Scientist: The target is serine acetyltransferase from Eubacteriales, possibly just one domain of it: MKKHIIEISKELKKNKGFRTKLSLICYRIGFLENYIIKRKILKIILNILYKVLKLFTFVFSTGDIPPKGCYIDYGIRVPHGFQGIFINENAKIGKNVTIFQNVTLGAIEKTPYKANIIIGNDVYIGCGCIILGNTQIGNNVRIGAGTKIINKNIPDNKTVVNKYELTII

The starting design is an 86-residue minibinder: SMLKFIIRFIIFVLELYVKKIKNKKEKKNLRKDIKAIEKLVKSGGDKKTLKEVIRVLRKFIKIVDNPMLRRDLKELIEDLEAFIKA

Predicted complex (target, then binder):
Amino acid sequence: MKKHIIEISKELKKNKGFRTKLSLICYRIGFLENYIIKRKILKIILNILYKVLKLFTFVFSTGDIPPKGCYIDYGIRVPHGFQGIFINENAKIGKNVTIFQNVTLGAIEKTPYKANIIIGNDVYIGCGCIILGNTQIGNNVRIGAGTKIINKNIPDNKTVVNKYELTII
Amino acid sequence: SMLKFIIRFIIFVLELYVKKIKNKKEKKNLRKDIKAIEKLVKSGGDKKTLKEVIRVLRKFIKIVDNPMLRRDLKELIEDLEAFIKA
Repeated sequence: MKKHIIEISKELKKNKGFRTKLSLICYRIGFLENYIIKRKILKIILNILYKVLKLFTFVFSTGDIPPKGCYIDYGIRVPHGFQGIFINENAKIGKNVTIFQNVTLGAIEKTPYKANIIIGNDVYIGCGCIILGNTQIGNNVRIGAGTKIINKNIPDNKTVVNKYELTII
Repeated sequence: SMLKFIIRFIIFVLELYVKKIKNKKEKKNLRKDIKAIEKLVKSGGDKKTLKEVIRVLRKFIKIVDNPMLRRDLKELIEDLEAFIKA
């Protein structure tokens, strides 16, 4: 337990703003309940606390909160809070990942195959990125703003950007 | 003591929501219900207090318009009921 509290504290220091910190605390209580705590009575207590915190954040519109079933390792940074960030419950996210606003980590609808998104450690995800399907992102990957990655595996230590053209009139 | 913390946090959230209620009758009724819970917290009857919290939350669901908030409240009530039986 002490190691997890230390890691959560370090993570909170990486994120500025009351609303962001509150959303992270709420997610991390759910995370502890879902992945760390084994004793039934403690799991019930933590789950109640998680739901009361979620109610509080909802009443005060503090922003989106990742589903507690989504595994996010410690050290997540959200420089603009959780606004517009949608993470599928089946996603697994490594240590020290940075996620900007309006990022989707999601399944592809209308397929019988349910996608799992795996994000490695030390990944940077620019704003507006859409990552869908069976997609694996390696460690130390940087994904430029607005990038769409669908059913692809990105090796470690890569930078992924769009090709695009501008029409200036 | 953890149970008392959770109950006091629920009271705090309900008190904040009372400020947003425009209907004077609903506002007065929820304040009355909150005071009833606070009295039971002081008497030290943890199981009785939690049952009163559940009763108030069920009434609160009826005045909430947001479907997502209603769902979250229903799930909270189910967890509190499970805790009483444990």

How does it sit?

Colleague: Its helices 1 and 4 lie against a helical, largely hydrophobic stretch of the target, from I41 to F60. On helix 1, binder F9, I10, F12 and V13 cover the area around target V52, L55 and F56. On helix 4, binder L73, L76, L80 and F83 run from target L55 to I41, while D72 and D79 form salt bridges with target K54 and K51. All structures and outcomes here are model predictions, untested by experiment.

Scientist: What does N66D do in the binder?

Colleague: Predicted affinity is lower than for the starting design, which stays the running best. This loop residue touches target F58 as either asparagine or aspartate, so the contacts don't explain the drop. A negative charge may be less comfortable than a neutral amide beside that aromatic ring.

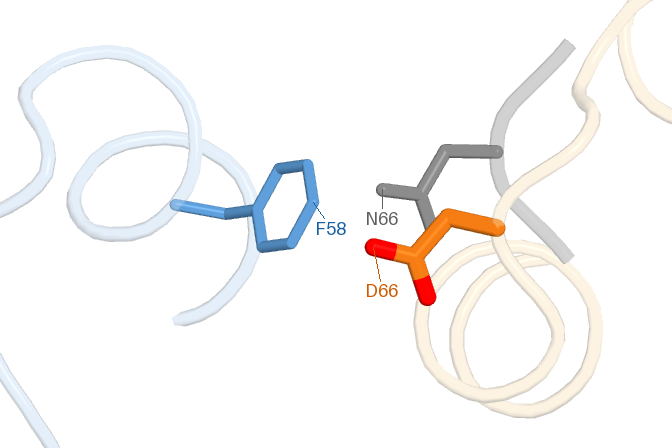
N66D near target F58, with the old side chain in gray, the new one in orange and the target in blue. Here and below, any dashes link polar atoms that lie close in one sampled model; a bond that most other predictions lack is treated as absent in the text.

Scientist: And K20M, on helix 1?

Colleague: Predicted affinity is much higher, and this design becomes the running best. The lysine hydrogen-bonds to the backbone of target V59, whereas methionine makes no steady contact. The gains appear elsewhere: binder Y17 now rests against target L55 and hydrogen-bonds to its backbone, and binder F9 reaches target L49, although binder L69 loses L55. Removing the charge may let helix 1 settle better against this nonpolar surface.

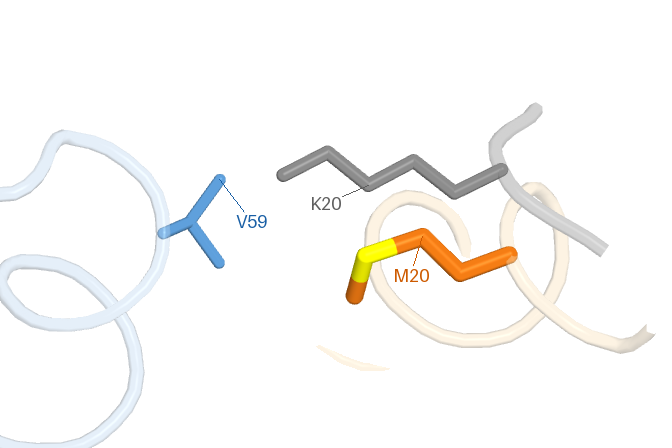
K20M, shown with target V59.

Scientist: What about I10M, on the same helix?

Colleague: It is predicted to be helpful and is carried forward alongside M20. Both side chains contact target V52, but binder I6 now also reaches target L49. Methionine is unbranched and flexible, which perhaps allows a closer fit between the helices.

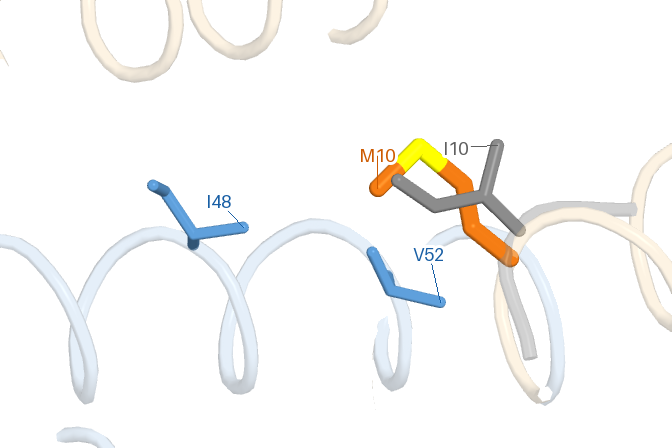
I10M beside target I48 and V52.

Scientist: How does the loop change D65K fare?

Colleague: Predicted affinity is about the same, so the running best stands. Neither side chain has a lasting contact with the target, which probably explains why reversing the charge matters so little. Binder L76 loses touch with target K51 at no evident cost.

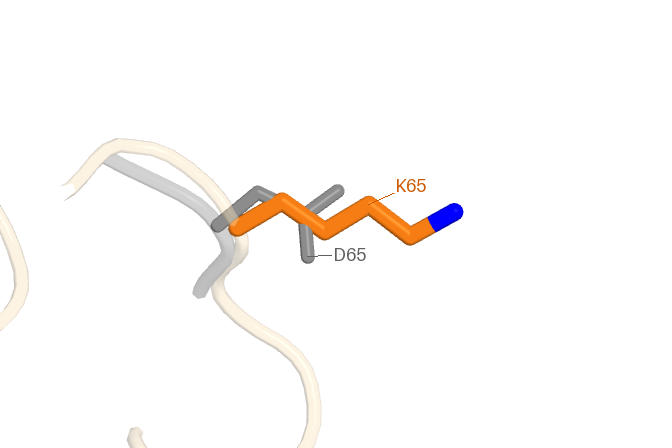
D65K, with no target residue near enough to be drawn.

Scientist: And L69Q, on helix 4?

Colleague: That is predicted to be harmless, but it isn't kept. Glutamine lies against target F58 as leucine does. The salt bridge to target K51 passes from binder D79 to D72, and binder Y17 and F83 lose target F58 and I48, respectively. Position 69 seems exposed enough to accept a neutral polar group.

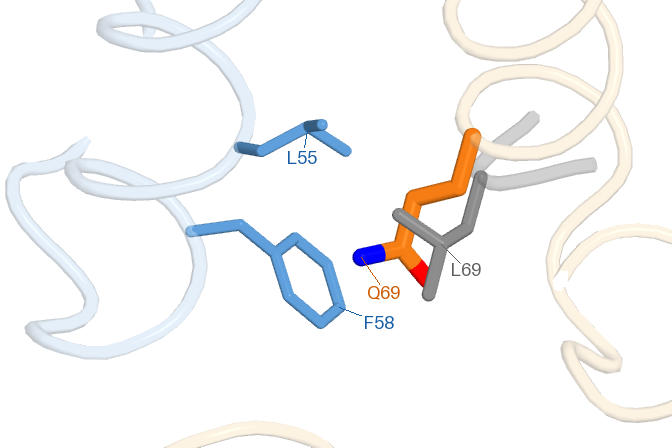
L69Q with target L55 and F58.

Scientist: What happens with Y17S, on helix 1?

Colleague: Predicted affinity is far lower than for the running best. The tyrosine covers target L55, F58 and V59 and hydrogen-bonds to the L55 backbone, while serine only grazes V59. Binder L69 regains L55, but that apparently cannot replace a large ring and its hydrogen bond.

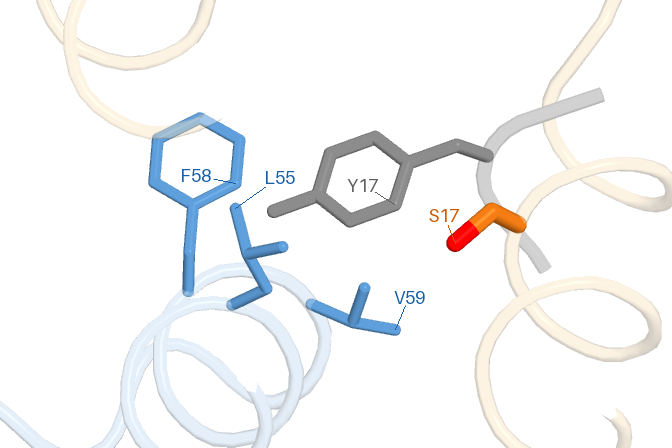
Y17S alongside target L55, F58 and V59.

Scientist: What about K19S, two residues along?

Colleague: The prediction is essentially unchanged, and the lysine stays. Neither residue engages the target steadily, so there is probably little to lose here. Elsewhere, binder V13 picks up target V52 and binder L76 lets go of target K51.

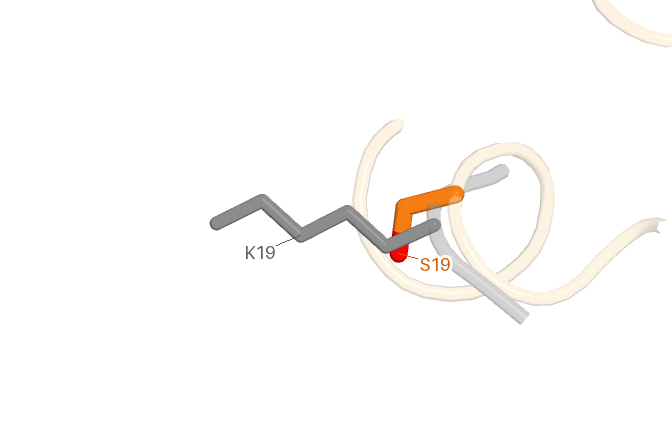
K19S, which has no target residue close enough to show.

Scientist: How about L73K, on helix 4?

Colleague: It is predicted to be very harmful. Leucine sits against target L55, but lysine finds no stable partner, and the binder shifts position. The contacts of helix 1 rearrange, with binder M2, I6 and F9 losing target I45, L49 and V52, respectively. The likely cause is a charge placed where a hydrophobic side chain supports the whole arrangement.

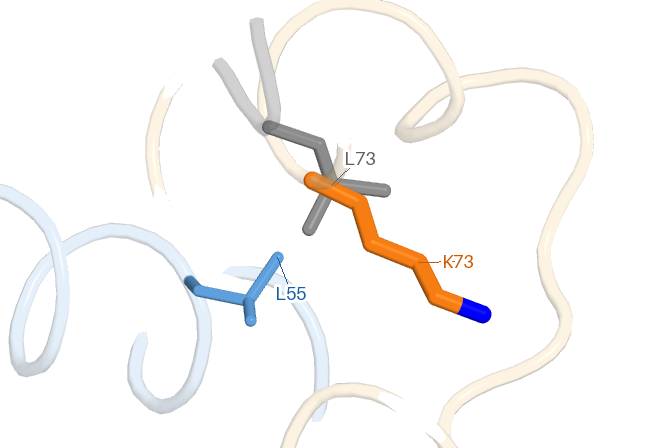
L73K next to target L55.

Scientist: And Y17K?

Colleague: Predicted affinity is much lower, so the tyrosine remains. Lysine is long enough to contact target V59, but it loses L55, F58 and the backbone hydrogen bond. Taken with serine, this suggests that length or polarity alone is not enough. Neither change separates the value of the ring from that of its hydroxyl.

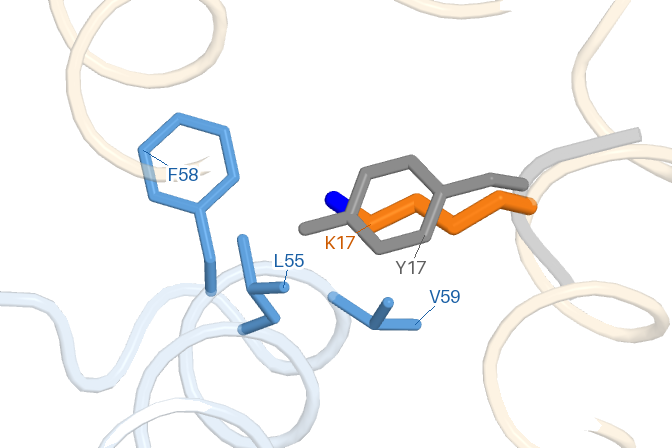
Y17K with target L55, F58 and V59.

Scientist: What does M20D do?

Colleague: It is predicted to be harmful, and methionine stays. In the running best, M20 at most brushes target V59. Aspartate has no steady contact, and binder L76 loses target K51. Since both lysine and aspartate fare worse than methionine, this position may prefer an uncharged side chain, though direct contacts explain little.

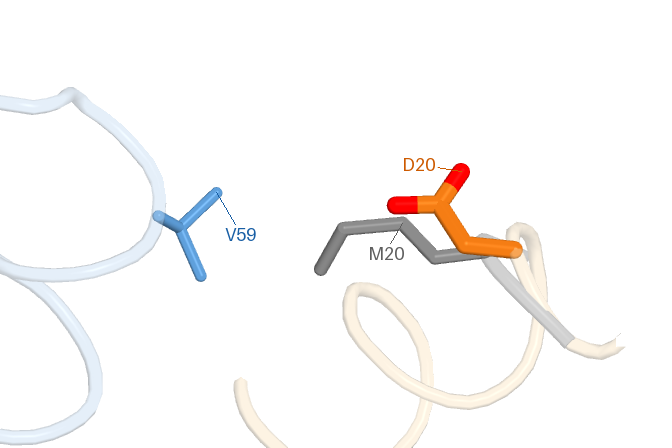
M20D near target V59.

Scientist: And L76F, on helix 4?

Colleague: Predicted affinity hardly moves, so the running best keeps leucine. Phenylalanine retains leucine's contacts with target I48, K51 and V52 and adds L55. Meanwhile, binder F83 loses target I41 and I45, and binder E75 loses K51. The larger ring seems to fit, with its gain perhaps offset by those losses.

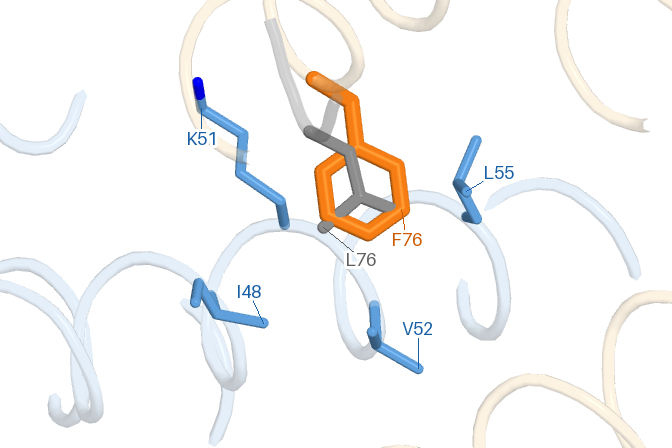
L76F among target I48, K51, V52 and L55.

Scientist: What about L76E at the same position?

Colleague: That change is predicted to be severely harmful. Leucine nestles among target I48, K51 and V52, but with glutamate the binder cannot be placed reliably, so there are no new contacts to interpret. Given that leucine and phenylalanine both suit the site, burying a charge here is probably too costly, even with K51 nearby.

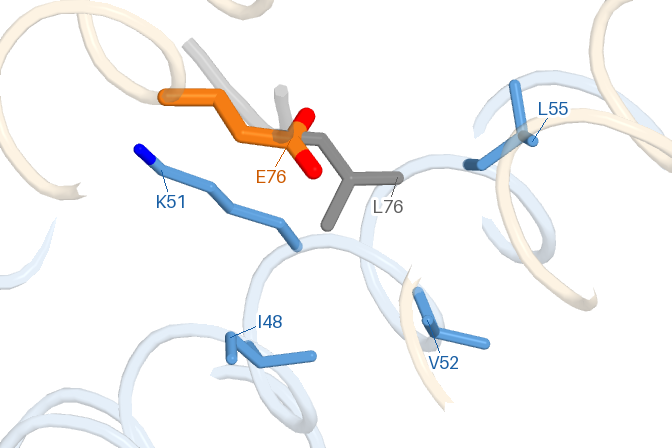
L76E with target I48, K51, V52 and L55.

Scientist: How does M10Y fare, on helix 1?

Colleague: Predicted affinity is far lower, and the change is dropped. Methionine touches target V52, whereas the tyrosine design has no trustworthy modelled placement. Isoleucine and methionine are both accommodated, so a bulky, rigid ring with a polar tip may not fit this space.

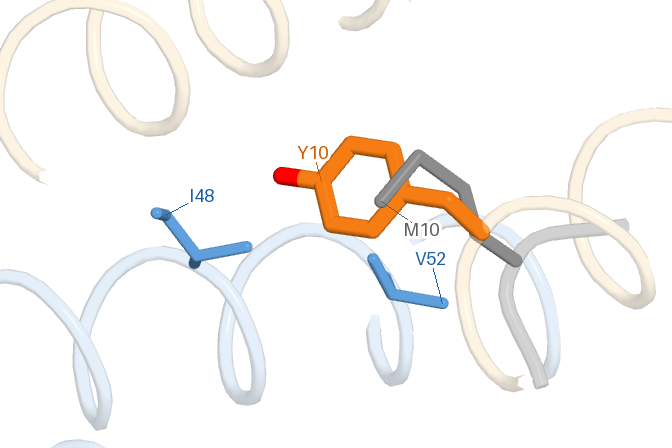
M10Y laid onto the running best's pose, with target I48 and V52.

Scientist: And D72L, on helix 4?

Colleague: Predicted affinity is higher, making this design the running best. Aspartate forms a salt bridge with target K54, while leucine lies against target K51, K54, L55 and F58. Binder M68 also gains F58, though binder Y17 loses it, D79 loses its hydrogen bond to target N47, and F83 loses target I48. Lysines have long hydrocarbon stems, and covering these along with L55 and F58 plausibly outweighs an exposed salt bridge.

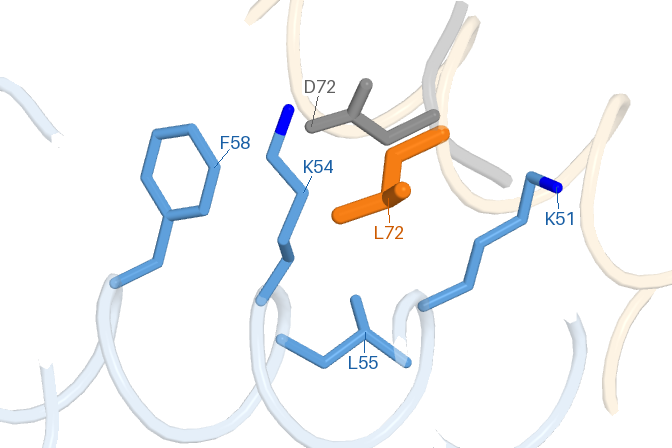
D72L amid target K51, K54, L55 and F58.

Scientist: What about F12I, on helix 1?

Colleague: It is predicted to be harmless, with no gain, and isn't adopted. Phenylalanine touches target F56, and isoleucine gives up that contact. Binder F9, V13 and L16 also meet F56 in the running best, which may make position 12 dispensable.

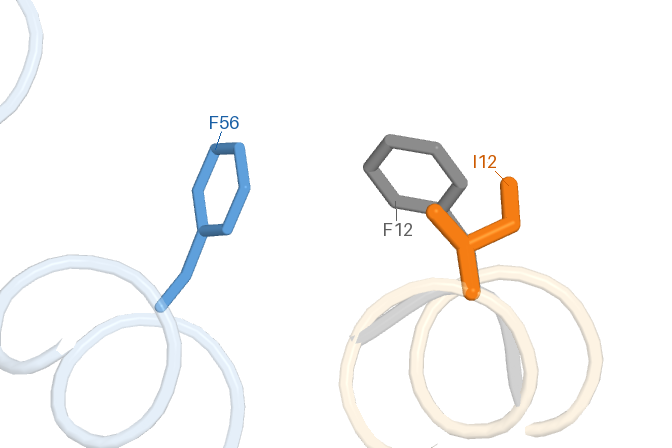
F12I beside target F56.

Scientist: Which design is best overall?

Colleague: The one combining K20M, I10M and D72L. Its predicted affinity is much higher than the starting design's, and its interface is modelled with confidence. Its sequence is: SMLKFIIRFMIFVLELYVKMIKNKKEKKNLRKDIKAIEKLVKSGGDKKTLKEVIRVLRKFIKIVDNPMLRRLLKELIEDLEAFIKA

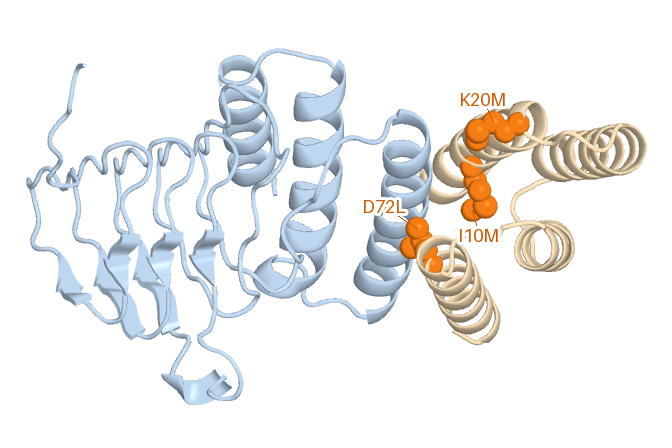
The whole final complex, with the target in pale blue, the binder in pale orange and the side chains that differ from the start as orange spheres.

Scientist: So what does this target want from a binder?

Colleague: The predictions favor broad hydrophobic coverage of the target's helical surface, especially around I48, V52, L55 and F58. On the binder's helix 1, they favor methionine at 10 and 20, and tyrosine at 17, where it both covers L55 and hydrogen-bonds to its backbone. On helix 4, they favor leucine at 72 and 73, and leucine or phenylalanine at 76. Binder F9 and F83 also make broad contacts, as does D79 with its salt bridge to target K51, but no change probes them.

Binder positions 12, 19, 65 and 69 tolerate the changes tried. The things to avoid are charge at 20, 73 or 76, aspartate at 66, tyrosine at 10, and serine or lysine at 17. Even an existing hydrogen bond or salt bridge, as at 20 and 72, can be worth trading for a nonpolar side chain in these predictions.